Nanobody design against a Lysobacter addiction module protein

The chemical problem at this site was how to cover a largely helical surface on which greasy side chains lay among acidic ones. Burying a nonpolar group generally helps binding, whereas burying a carboxylate is costly unless a partner replaces its hydrogen bonds to water. The target was an addiction module protein from Lysobacter, possibly a single domain of it, and the binder was a nanobody (VHH). A structure prediction model generated every structure and binding outcome reported here, and none was measured.

Target sequence: MSYFNTLPNAADPHLLTAIIRTAKEECEHATWEELEPVLAEAWEDLRGADEPSWDLVVDEIQQASLATARNEPN

Starting nanobody sequence: QVQLQESGGGLVQAGGSLRLSCAASGSTFRIIFFGWYRQAPGKEREQVAGILGRGITLYADSVKGRFTISRDNDTVYLQMNSLKPEDTAVYYCAAYIVRGGGSGRNPSYWGQGTQVTVSS

Structure prediction before any mutation:
């Protein structure tokens, strides 16, 4: 286990942030059920072939998109 | 039904600039994503730029620093600076939307394209 490198091409942090921010903004106007298919399509279109598919990230994205985050320094 | 109409293409000398526009019209849908794509003769269509939500932007490496995508409601723009002959292509806009009721896969719409020709 300690010799197993993490995937060198994990999810693009920029894409991940973009999807989460978009989902947070759009949940004020649509349900997750309405948004998820559109976000999935955008993810699959924009990700690299060796990056995680939507099925592997959707639960984390949904969780992050519904969180009320106050992660300010100080 | 949503329709996309590109405009602003044309002939420009290398080093010049163009600004493309794409206006969405039609039924009341909310557009989650706009993208600009291009296809040169004999080549596969490639992603150029995308804008998620109201301002999260993504760019192909070949255009970073030269192209800027922006959005105003249901209109998306591509400002193209420092153009090179290799940027010559038909440019397409695409939009992904949120559909109410029976949300299916793949509600994307495409424009018919606008030609950009960059002469050396």
């Amino acid at each position: 286990m300690s010799y197993f490198n993490t995937l060198p091409n994990a999810a693009d942090p920029h894409l991940l942030t973009a999807i989460i921010r978009t989902a947070k903004e759009e949940c004020e106007h649509a349900t997750w059920e309405e948004l998820e298919p559109v976000l999935a399509e955008a993810w699959e279109d924009l990700r690299g072939a060796d990056e995680p598919s939507w099925d592997l990230v959707v639960d984390e994205i949904q969780q992050a998109s519904l969180a009320t985050a106050r992660n300010e320094p100080n | 039904q949503v329709q996309l109409q590109e405009s602003g293409g044309g002939l420009v000398q290398a080093g010049g600039s163009l600004r493309l526009s794409c206006a969405a019209s039609g039924s009341t849908f909310r557009i989650i994503f706009f993208g600009w794509y291009r296809q040169a003769p004999g080549k596969e269509r490639e992603q150029v730029a995308g804008i998620l939500g109201r301002g999260i932007t993504l760019y192909a490496d070949s255009v970073k620093g030269r192209f800027t995508i922006s959005r105003d409601n249901d209109t998306v723009y591509l400002q193209m600076n420092s153009l090179k002959p290799e940027d010559t292509a038909v440019y397409y806009c695409a939009a992904y939307i949120v559909r109410g009721g029976g949300s299916g896969r793949n509600p994307s719409y495409w424009g018919q394209g606008t030609q950009v020709t960059v002469s050396s």

Residues are numbered sequentially along each chain, not by an antibody numbering scheme. In the starting model, the binder's CDR1 placed Arg30 against target Glu26 and His29, Ile32 against Glu26 and Val38, and Phe33 against Leu46. In CDR2, Leu52 lay on target Ala18 and Ile19, Arg54 paired with Glu25, Ile56 touched Ala18 and Arg21, and Leu58 met Leu46. Framework Tyr37 and CDR3 Tyr96 both hydrogen-bonded to target Asp45, while Val98 rested on target Val38.

A script chose the mutations. Each step was made on, and compared with, the parent sequence, meaning the best design up to that point.

Step 1. The binder was modified through V98Y in CDR3, and its predicted affinity for the target fell. Val98 had made a compact nonpolar contact with target Val38. The tyrosine variant could not be placed on the target with confidence, so its contacts were unknown. A long aromatic side chain may have suited this spot less well than a short branched one. The parent sequence was kept.

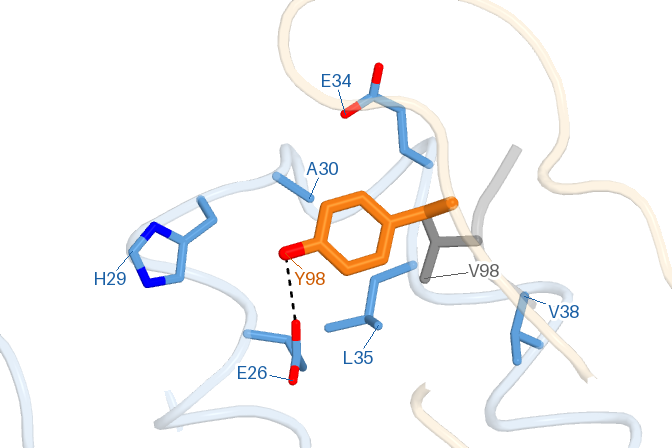
V98Y near target Glu26, Leu35 and Val38, with the old side chain in gray, the new one in orange and the target's residues in blue. In every panel, a dashed line is a polar contact in that particular model; the text goes by what most predictions agree on, which may be fewer bonds.

Step 2. In this model, I32Y in CDR1 appeared to leave the binder worse at binding the target. Ile32 had lain against target Glu26 and Val38, and no dependable pose emerged for its replacement. The ring was plausibly too large or the wrong shape for that space, and the mutation was dropped.

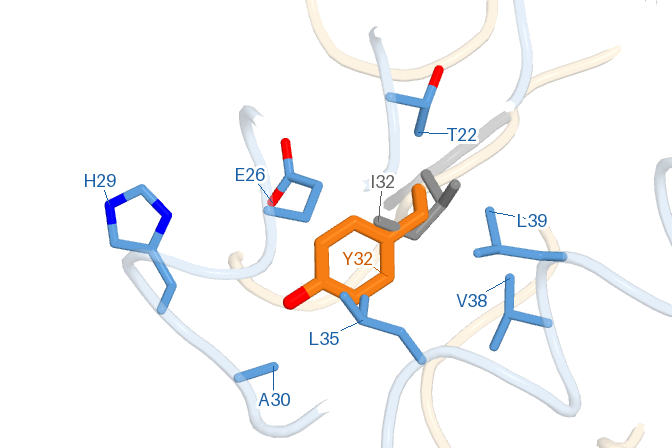
I32Y with target Thr22, Glu26, Leu35 and Val38.

Step 3. For I32T, predicted binding to the target was lower, and the geometry of the complex was uncertain. Threonine keeps isoleucine's branch at the beta carbon, but is shorter and carries a hydroxyl. Bulk could hardly be the problem here, so a likelier cost was putting a polar group into the contact with target Val38. Ile32 stayed.

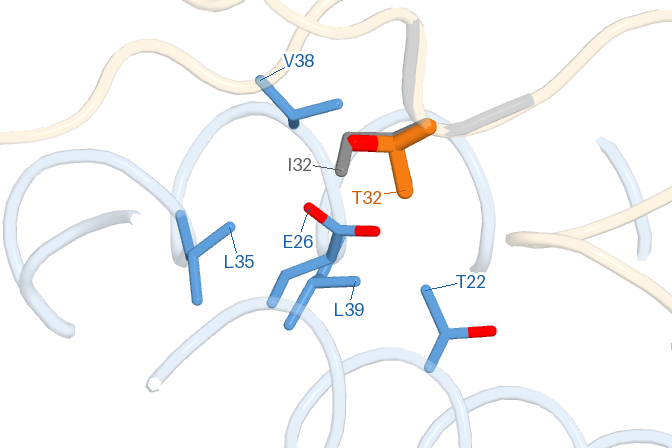
I32T, laid onto the earlier design's pose, with target Glu26, Leu35 and Val38.

Step 4. The variant combining F33L in CDR1, G53H in CDR2 and S108N in CDR3 showed poorer predicted binding. Phe33 had packed against target Leu46, while Gly53 had only grazed Thr22 and Glu25, and Ser108 had brushed Glu41. The variant had no reliable pose. Losing the aromatic ring or adding a side chain where glycine had none could each have hurt, but the mutations could not be separated, and all were discarded.

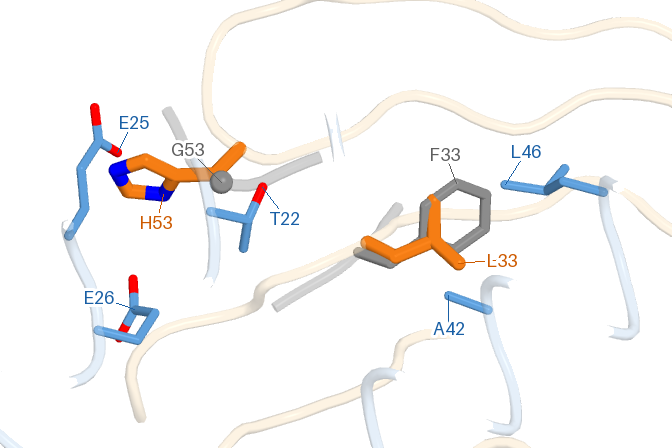
F33L and G53H with target Thr22, Glu25, Ala42 and Leu46.

Step 5. Relative to the parent sequence, I97D in CDR3 made the modelled interaction weaker, and the binder's placement became doubtful. Ile97 had made only glancing contact with target Val38, so lost interface packing explained little. Aspartate may have been repelled by the acidic target or may have unsettled the binder's own loop. It was not kept.

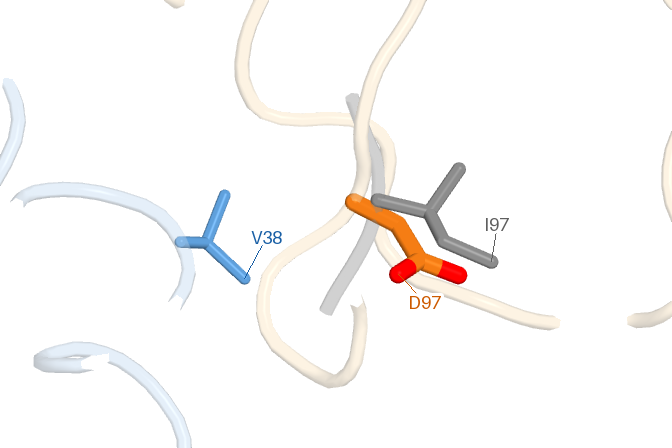
I97D, laid onto the earlier design's pose, beside target Val38.

Step 6. With I56Y in CDR2, the binder was expected to bind far more tightly. Ile56 had touched target Ala18 and Arg21. Tyrosine kept Ala18, gave up Arg21 and reached His14 and Leu15, while binder Leu52 gained a contact with target Leu46. The broad ring probably covered a mostly nonpolar stretch of helix that isoleucine could not span. This variant became the parent sequence.

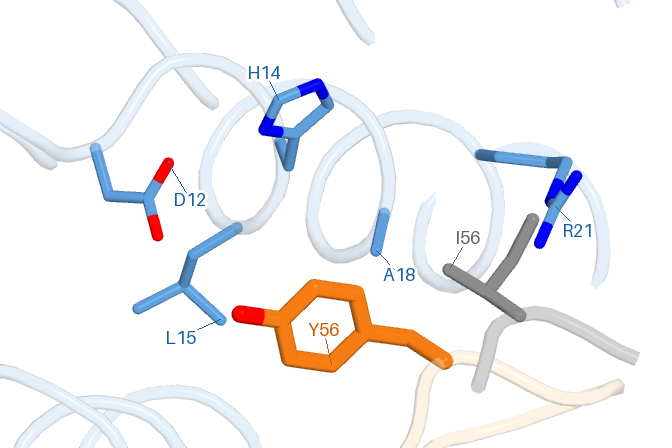
I56Y with target His14, Leu15, Ala18 and Arg21.

Step 7. The binder was altered through F33L, Y56R and the CDR3 mutation P107D, and its predicted affinity fell sharply. In the parent sequence, Phe33 had covered target Ala42 and Leu46, Tyr56 had covered His14, Leu15 and Ala18, and Pro107 had lain on Val38 and Glu41. No trustworthy pose remained. The set removed two aromatic rings and put an acid near target Glu41, any of which might have contributed. None was carried forward.

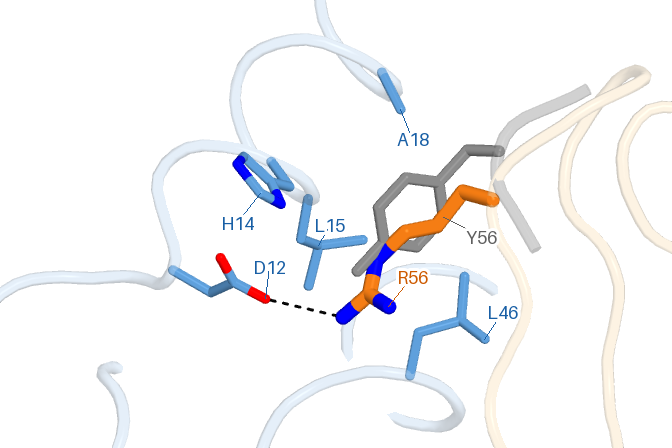
Y56R with target Asp12, His14, Leu15 and Ala18.

Step 8. In the model, I32R, R54L and Y96W together appeared to leave the binder much worse at binding, without a credible pose. Ile32 had packed on target Glu26, Leu35 and Val38, and Arg54 on Glu25. Tyr96 had lain along Glu41, Ala42 and Asp45, hydrogen-bonding to the last. Tryptophan lacks tyrosine's hydroxyl, and arginine brought charge into a largely nonpolar contact. Both were plausible costs, though neither was isolated, and the parent sequence stood.

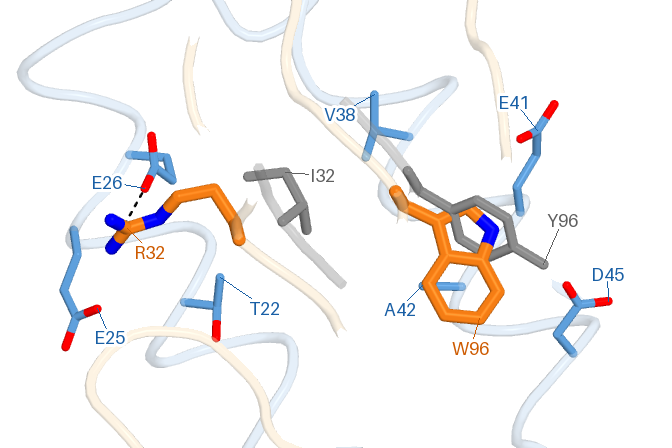
Y96W and I32R with target Glu26, Val38, Glu41, Ala42 and Asp45.

Step 9. For I32L, computed binding was lower. Like Ile32, leucine touched target Glu26 and Val38, but it exchanged Leu35 for Thr22 and Leu39. Binder Gly102 also gained a backbone hydrogen bond to target Glu34. These contacts did not account for the decline. Since the two side chains are isomers, shape was the likely difference, with branching close to the backbone preferred. Isoleucine was retained.

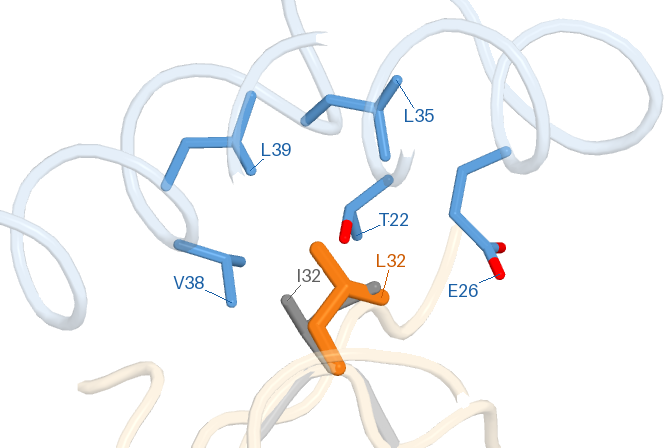
I32L with target Thr22, Glu26, Leu35, Val38 and Leu39.

Step 10. The L58K variant, mutated in CDR2, showed better predicted binding. Leu58 had simply packed on target Leu46. Lysine preserved that contact and added a hydrogen bond to the backbone of target Asp45. Elsewhere, binder Ile32 gained target Thr22, Phe33 gained Asp45, and Tyr56 formed a hydrogen bond to Asp12. Lysine probably suited this helix end because its carbon chain could lie on the leucine while its amine reached exposed carbonyl oxygens. The mutation joined the parent sequence.

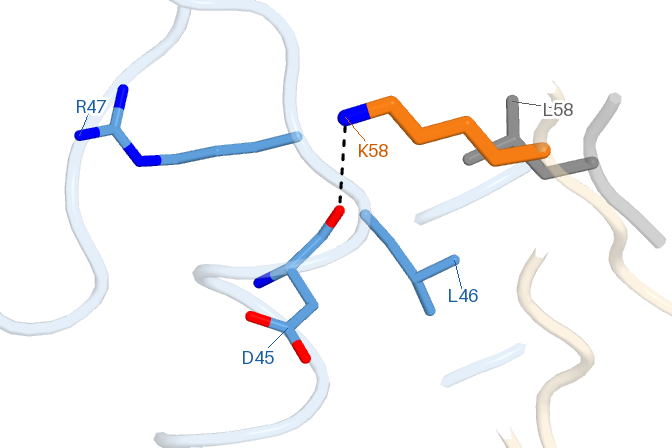
L58K with target Asp45, Leu46 and Arg47.

Step 11. Relative to the parent sequence, I32V, I97V and P107Y together made the predicted interaction stronger. Val32 kept target Glu26 and Val38 but lost the contacts Ile32 had made with Thr22 and Leu35. Position 97 skimmed Val38 both before and after. Tyr107 retained proline's contact with Val38 and extended to target Pro37, and aromatic rings often pack well on proline. That was a possible source of the gain, but no mutation could be credited alone. Valine's acceptability at position 32, where the similarly sized threonine had done poorly, suggested a need for nonpolar character. All three were carried forward.

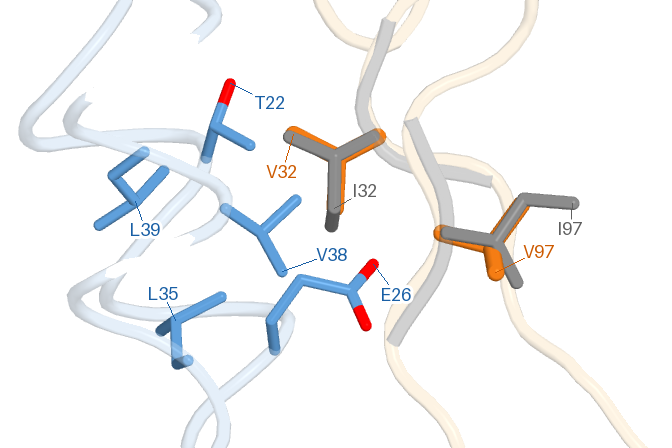
I32V and I97V with target Thr22, Glu26, Leu35 and Val38.

Step 12. With F33A, R54E and the CDR3 mutation G100I, the binder was expected to bind less tightly. Phe33 had packed on target Ala42 and Leu46, whereas alanine scarcely reached Ala42. Position 54 had no persistent target contact as either arginine or glutamate. Position 100 traded a faint contact with Glu34 for one with His29, and binder Val98 gained Glu34. The lost ring was the clearest structural cost, although added negative charge could also have mattered near an acidic target. The set was dropped.

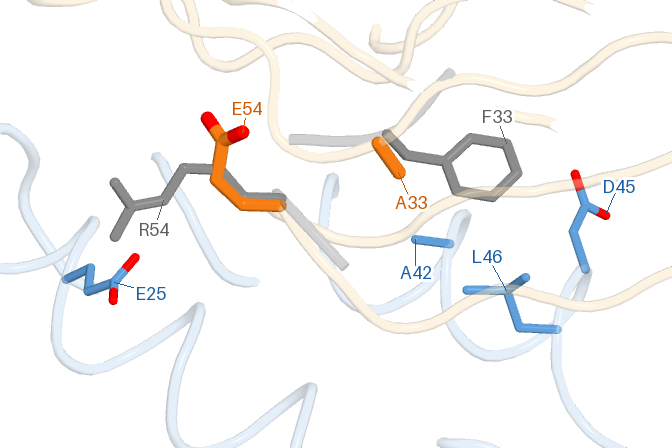
F33A and R54E with target Glu25, Ala42, Asp45 and Leu46.

Step 13. The binder was modified through G55D in CDR2, and its predicted affinity held about steady. Gly55 had made no lasting contact, while aspartate formed a salt bridge with target Arg21. An exposed ion pair often gains little over the same charges surrounded by water, which may explain the lack of benefit. The parent sequence kept glycine.

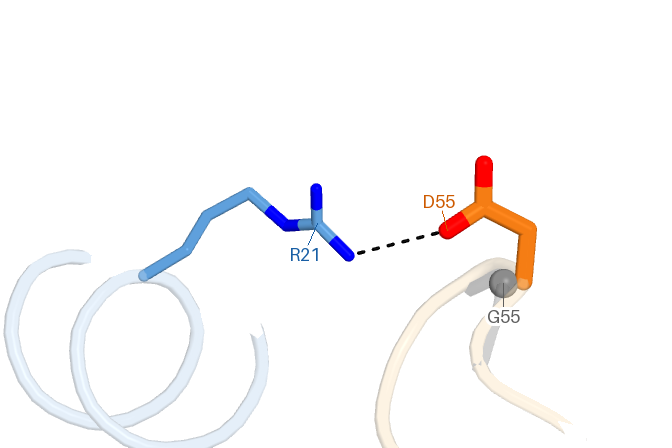
G55D beside target Arg21.

Step 14. In this model, V98Y, now made on the updated parent sequence, appeared to leave the binder worse at binding. Val98 had packed on target Leu35 and Val38. Tyrosine kept Leu35, reached Ala30 and Glu26, and hydrogen-bonded to Glu26, but it no longer touched Val38. Binder Arg30 also lost its contact with target His29. The new hydrogen bond apparently did not repay the disturbed packing. The outcome agreed with step 1, and valine stayed.

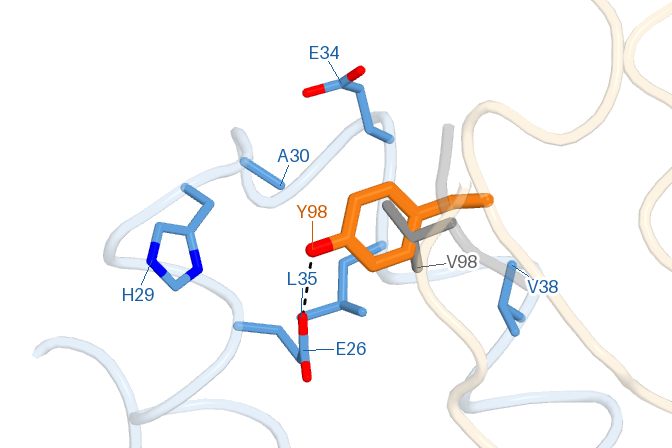
V98Y with target Glu26, His29, Ala30, Leu35 and Val38.

Step 15. For V32W, F33D and Y56W together, predicted binding was far lower, and the binder adopted a different pose. Position 32 left target Glu26 and Val38 for Leu15, Ala18, Ile19, Ala42 and Leu46, with a hydrogen bond to Thr22. Asp33 lost phenylalanine's packing on Ala42 and Leu46 and merely brushed Thr22. Position 56 left the region around Asp12 and Leu15 for Glu26, Ala30, Leu35 and Val38, hydrogen-bonding to Glu26. Positions 32 and 56 had roughly swapped patches, so their extensive new contacts replaced the old arrangement instead of adding to it. The variant was discarded.

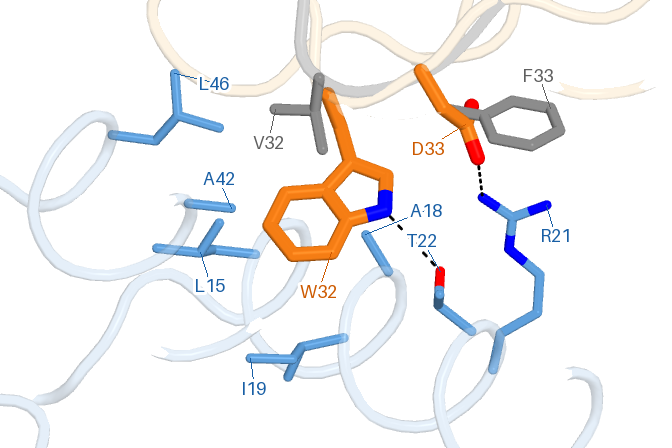
V32W and F33D, with the old binder laid onto the new pose, near target Leu15, Ala18, Ile19, Thr22, Ala42 and Leu46.

Step 16. The G104S variant showed essentially unchanged predicted binding. Neither glycine nor serine at this CDR3 position made a stable contact with the target, so the added hydroxyl presumably faced solvent. The parent sequence was retained.

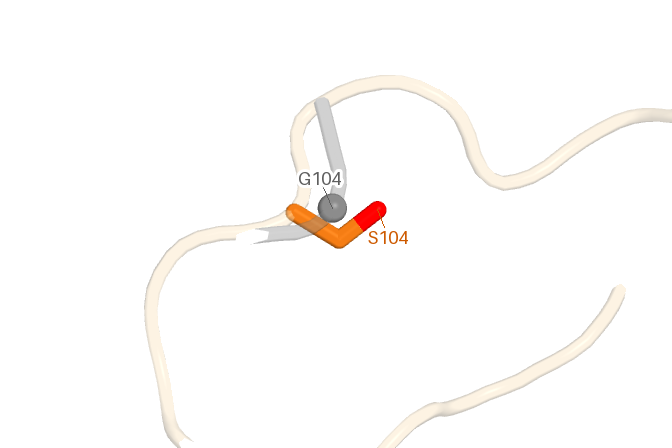
G104S, with no target residue close enough to be drawn.

Step 17. Relative to the parent sequence, G100I alone made the modelled interaction neither appreciably stronger nor weaker. Gly100 had grazed target Glu34, and isoleucine found no consistent partner. This suggested that the decline in step 12 had come from F33A, R54E or both. The mutation was not adopted.

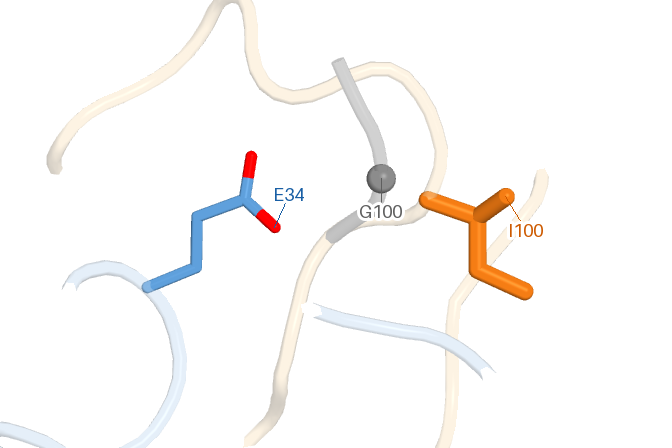
G100I near target Glu34.

Step 18. With R30D, L52Y and Y96W, the binder was expected to bind much less tightly, and its position could not be established. Arg30 had packed on target Glu26 and His29 and formed a salt bridge with Glu26. Leu52 had sat among Ala18, Ile19 and Leu46, and Tyr96 had packed on Glu41, Ala42 and Asp45 while hydrogen-bonding to Asp45. Charge repulsion, crowding and a lost hydroxyl were all possible causes, and could not be told apart. The parent sequence stood.

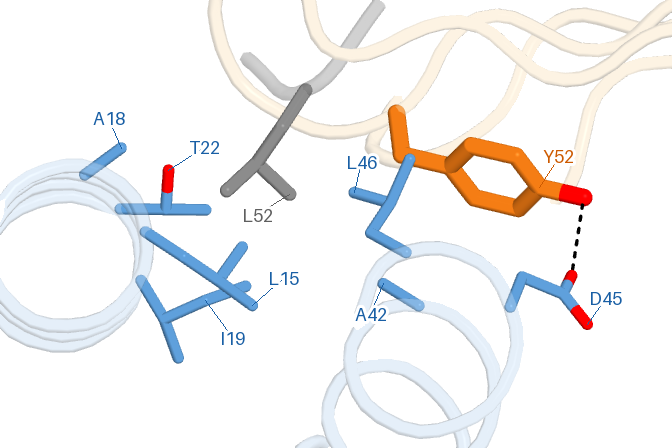
L52Y with target Leu15, Ala18, Ile19 and Leu46.

Step 19. The binder was changed through F33R, Y56E and K58Y, and its predicted affinity fell steeply. Arg33 kept target Ala42 and formed a salt bridge with Asp45, but lost Leu46. Glu56 retained only Ala18, giving up His14, Leu15, Leu46 and the hydrogen bond to Asp12. Tyr58 still packed on Leu46 but lacked lysine's backbone hydrogen bond, which in this parent sequence went to target Arg47. Binder Tyr37 and Tyr96 both lost their hydrogen bonds to Asp45, and Tyr96 also lost Ala42. Arginine may have displaced the tyrosines from that carboxylate, though its share of the decline was unknown. None of the mutations was kept.

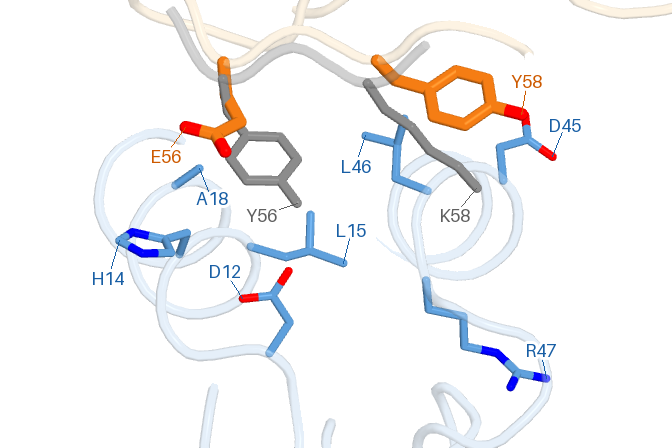
Y56E and K58Y with target Asp12, His14, Leu15, Ala18, Leu46 and Arg47.

The best design overall was the one from step 11, carrying I32V, I56Y, L58K, I97V and P107Y. It was predicted to bind far better than the starting nanobody, with a confidently modelled interface.

Final nanobody sequence: QVQLQESGGGLVQAGGSLRLSCAASGSTFRIVFFGWYRQAPGKEREQVAGILGRGYTKYADSVKGRFTISRDNDTVYLQMNSLKPEDTAVYYCAAYVVRGGGSGRNYSYWGQGTQVTVSS

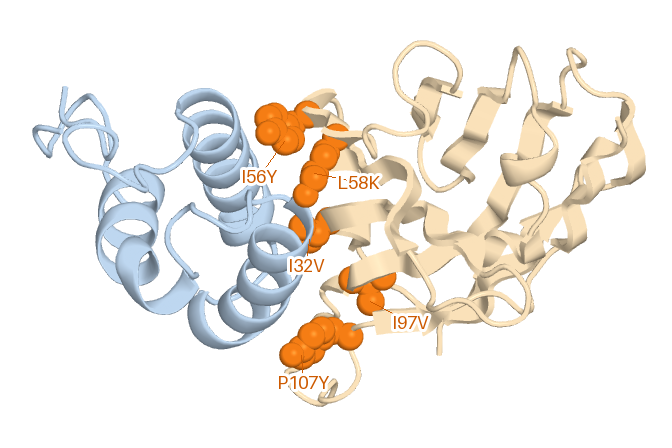
The whole final complex, with the target in pale blue, the binder in pale orange and the side chains that differ from the start as orange spheres.

The predictions favored a binder that covered the target's nonpolar patches with well-fitted side chains and supplied polar partners around them. The clearest individual gains came from tyrosine at binder position 56, spanning target His14, Leu15 and Ala18 and hydrogen-bonding to Asp12, and lysine at 58, lying on Leu46 and bonding to the nearby backbone. Around target Val38, they favored compact, nonpolar, beta-branched residues, namely valine or isoleucine at binder position 32 and valine at 98. Tyr107 on target Pro37 and Val38 belonged to a favorable combination.

The favored design also kept binder Phe33 and Leu52 against target Leu46, Tyr37 and Tyr96 hydrogen-bonded to Asp45, and Arg30 paired with Glu26. Support for these was less direct, since Tyr37 was never mutated and the others changed only in groups. The predictions argued against tyrosine at 32 or 98, threonine or leucine at 32, aspartate at 97, and combinations that stripped the aromatic rings from 33 or 56. The mutations at 55, 100 and 104 offered no predicted benefit, and new salt bridges or hydrogen bonds did not compensate when the established packing was lost.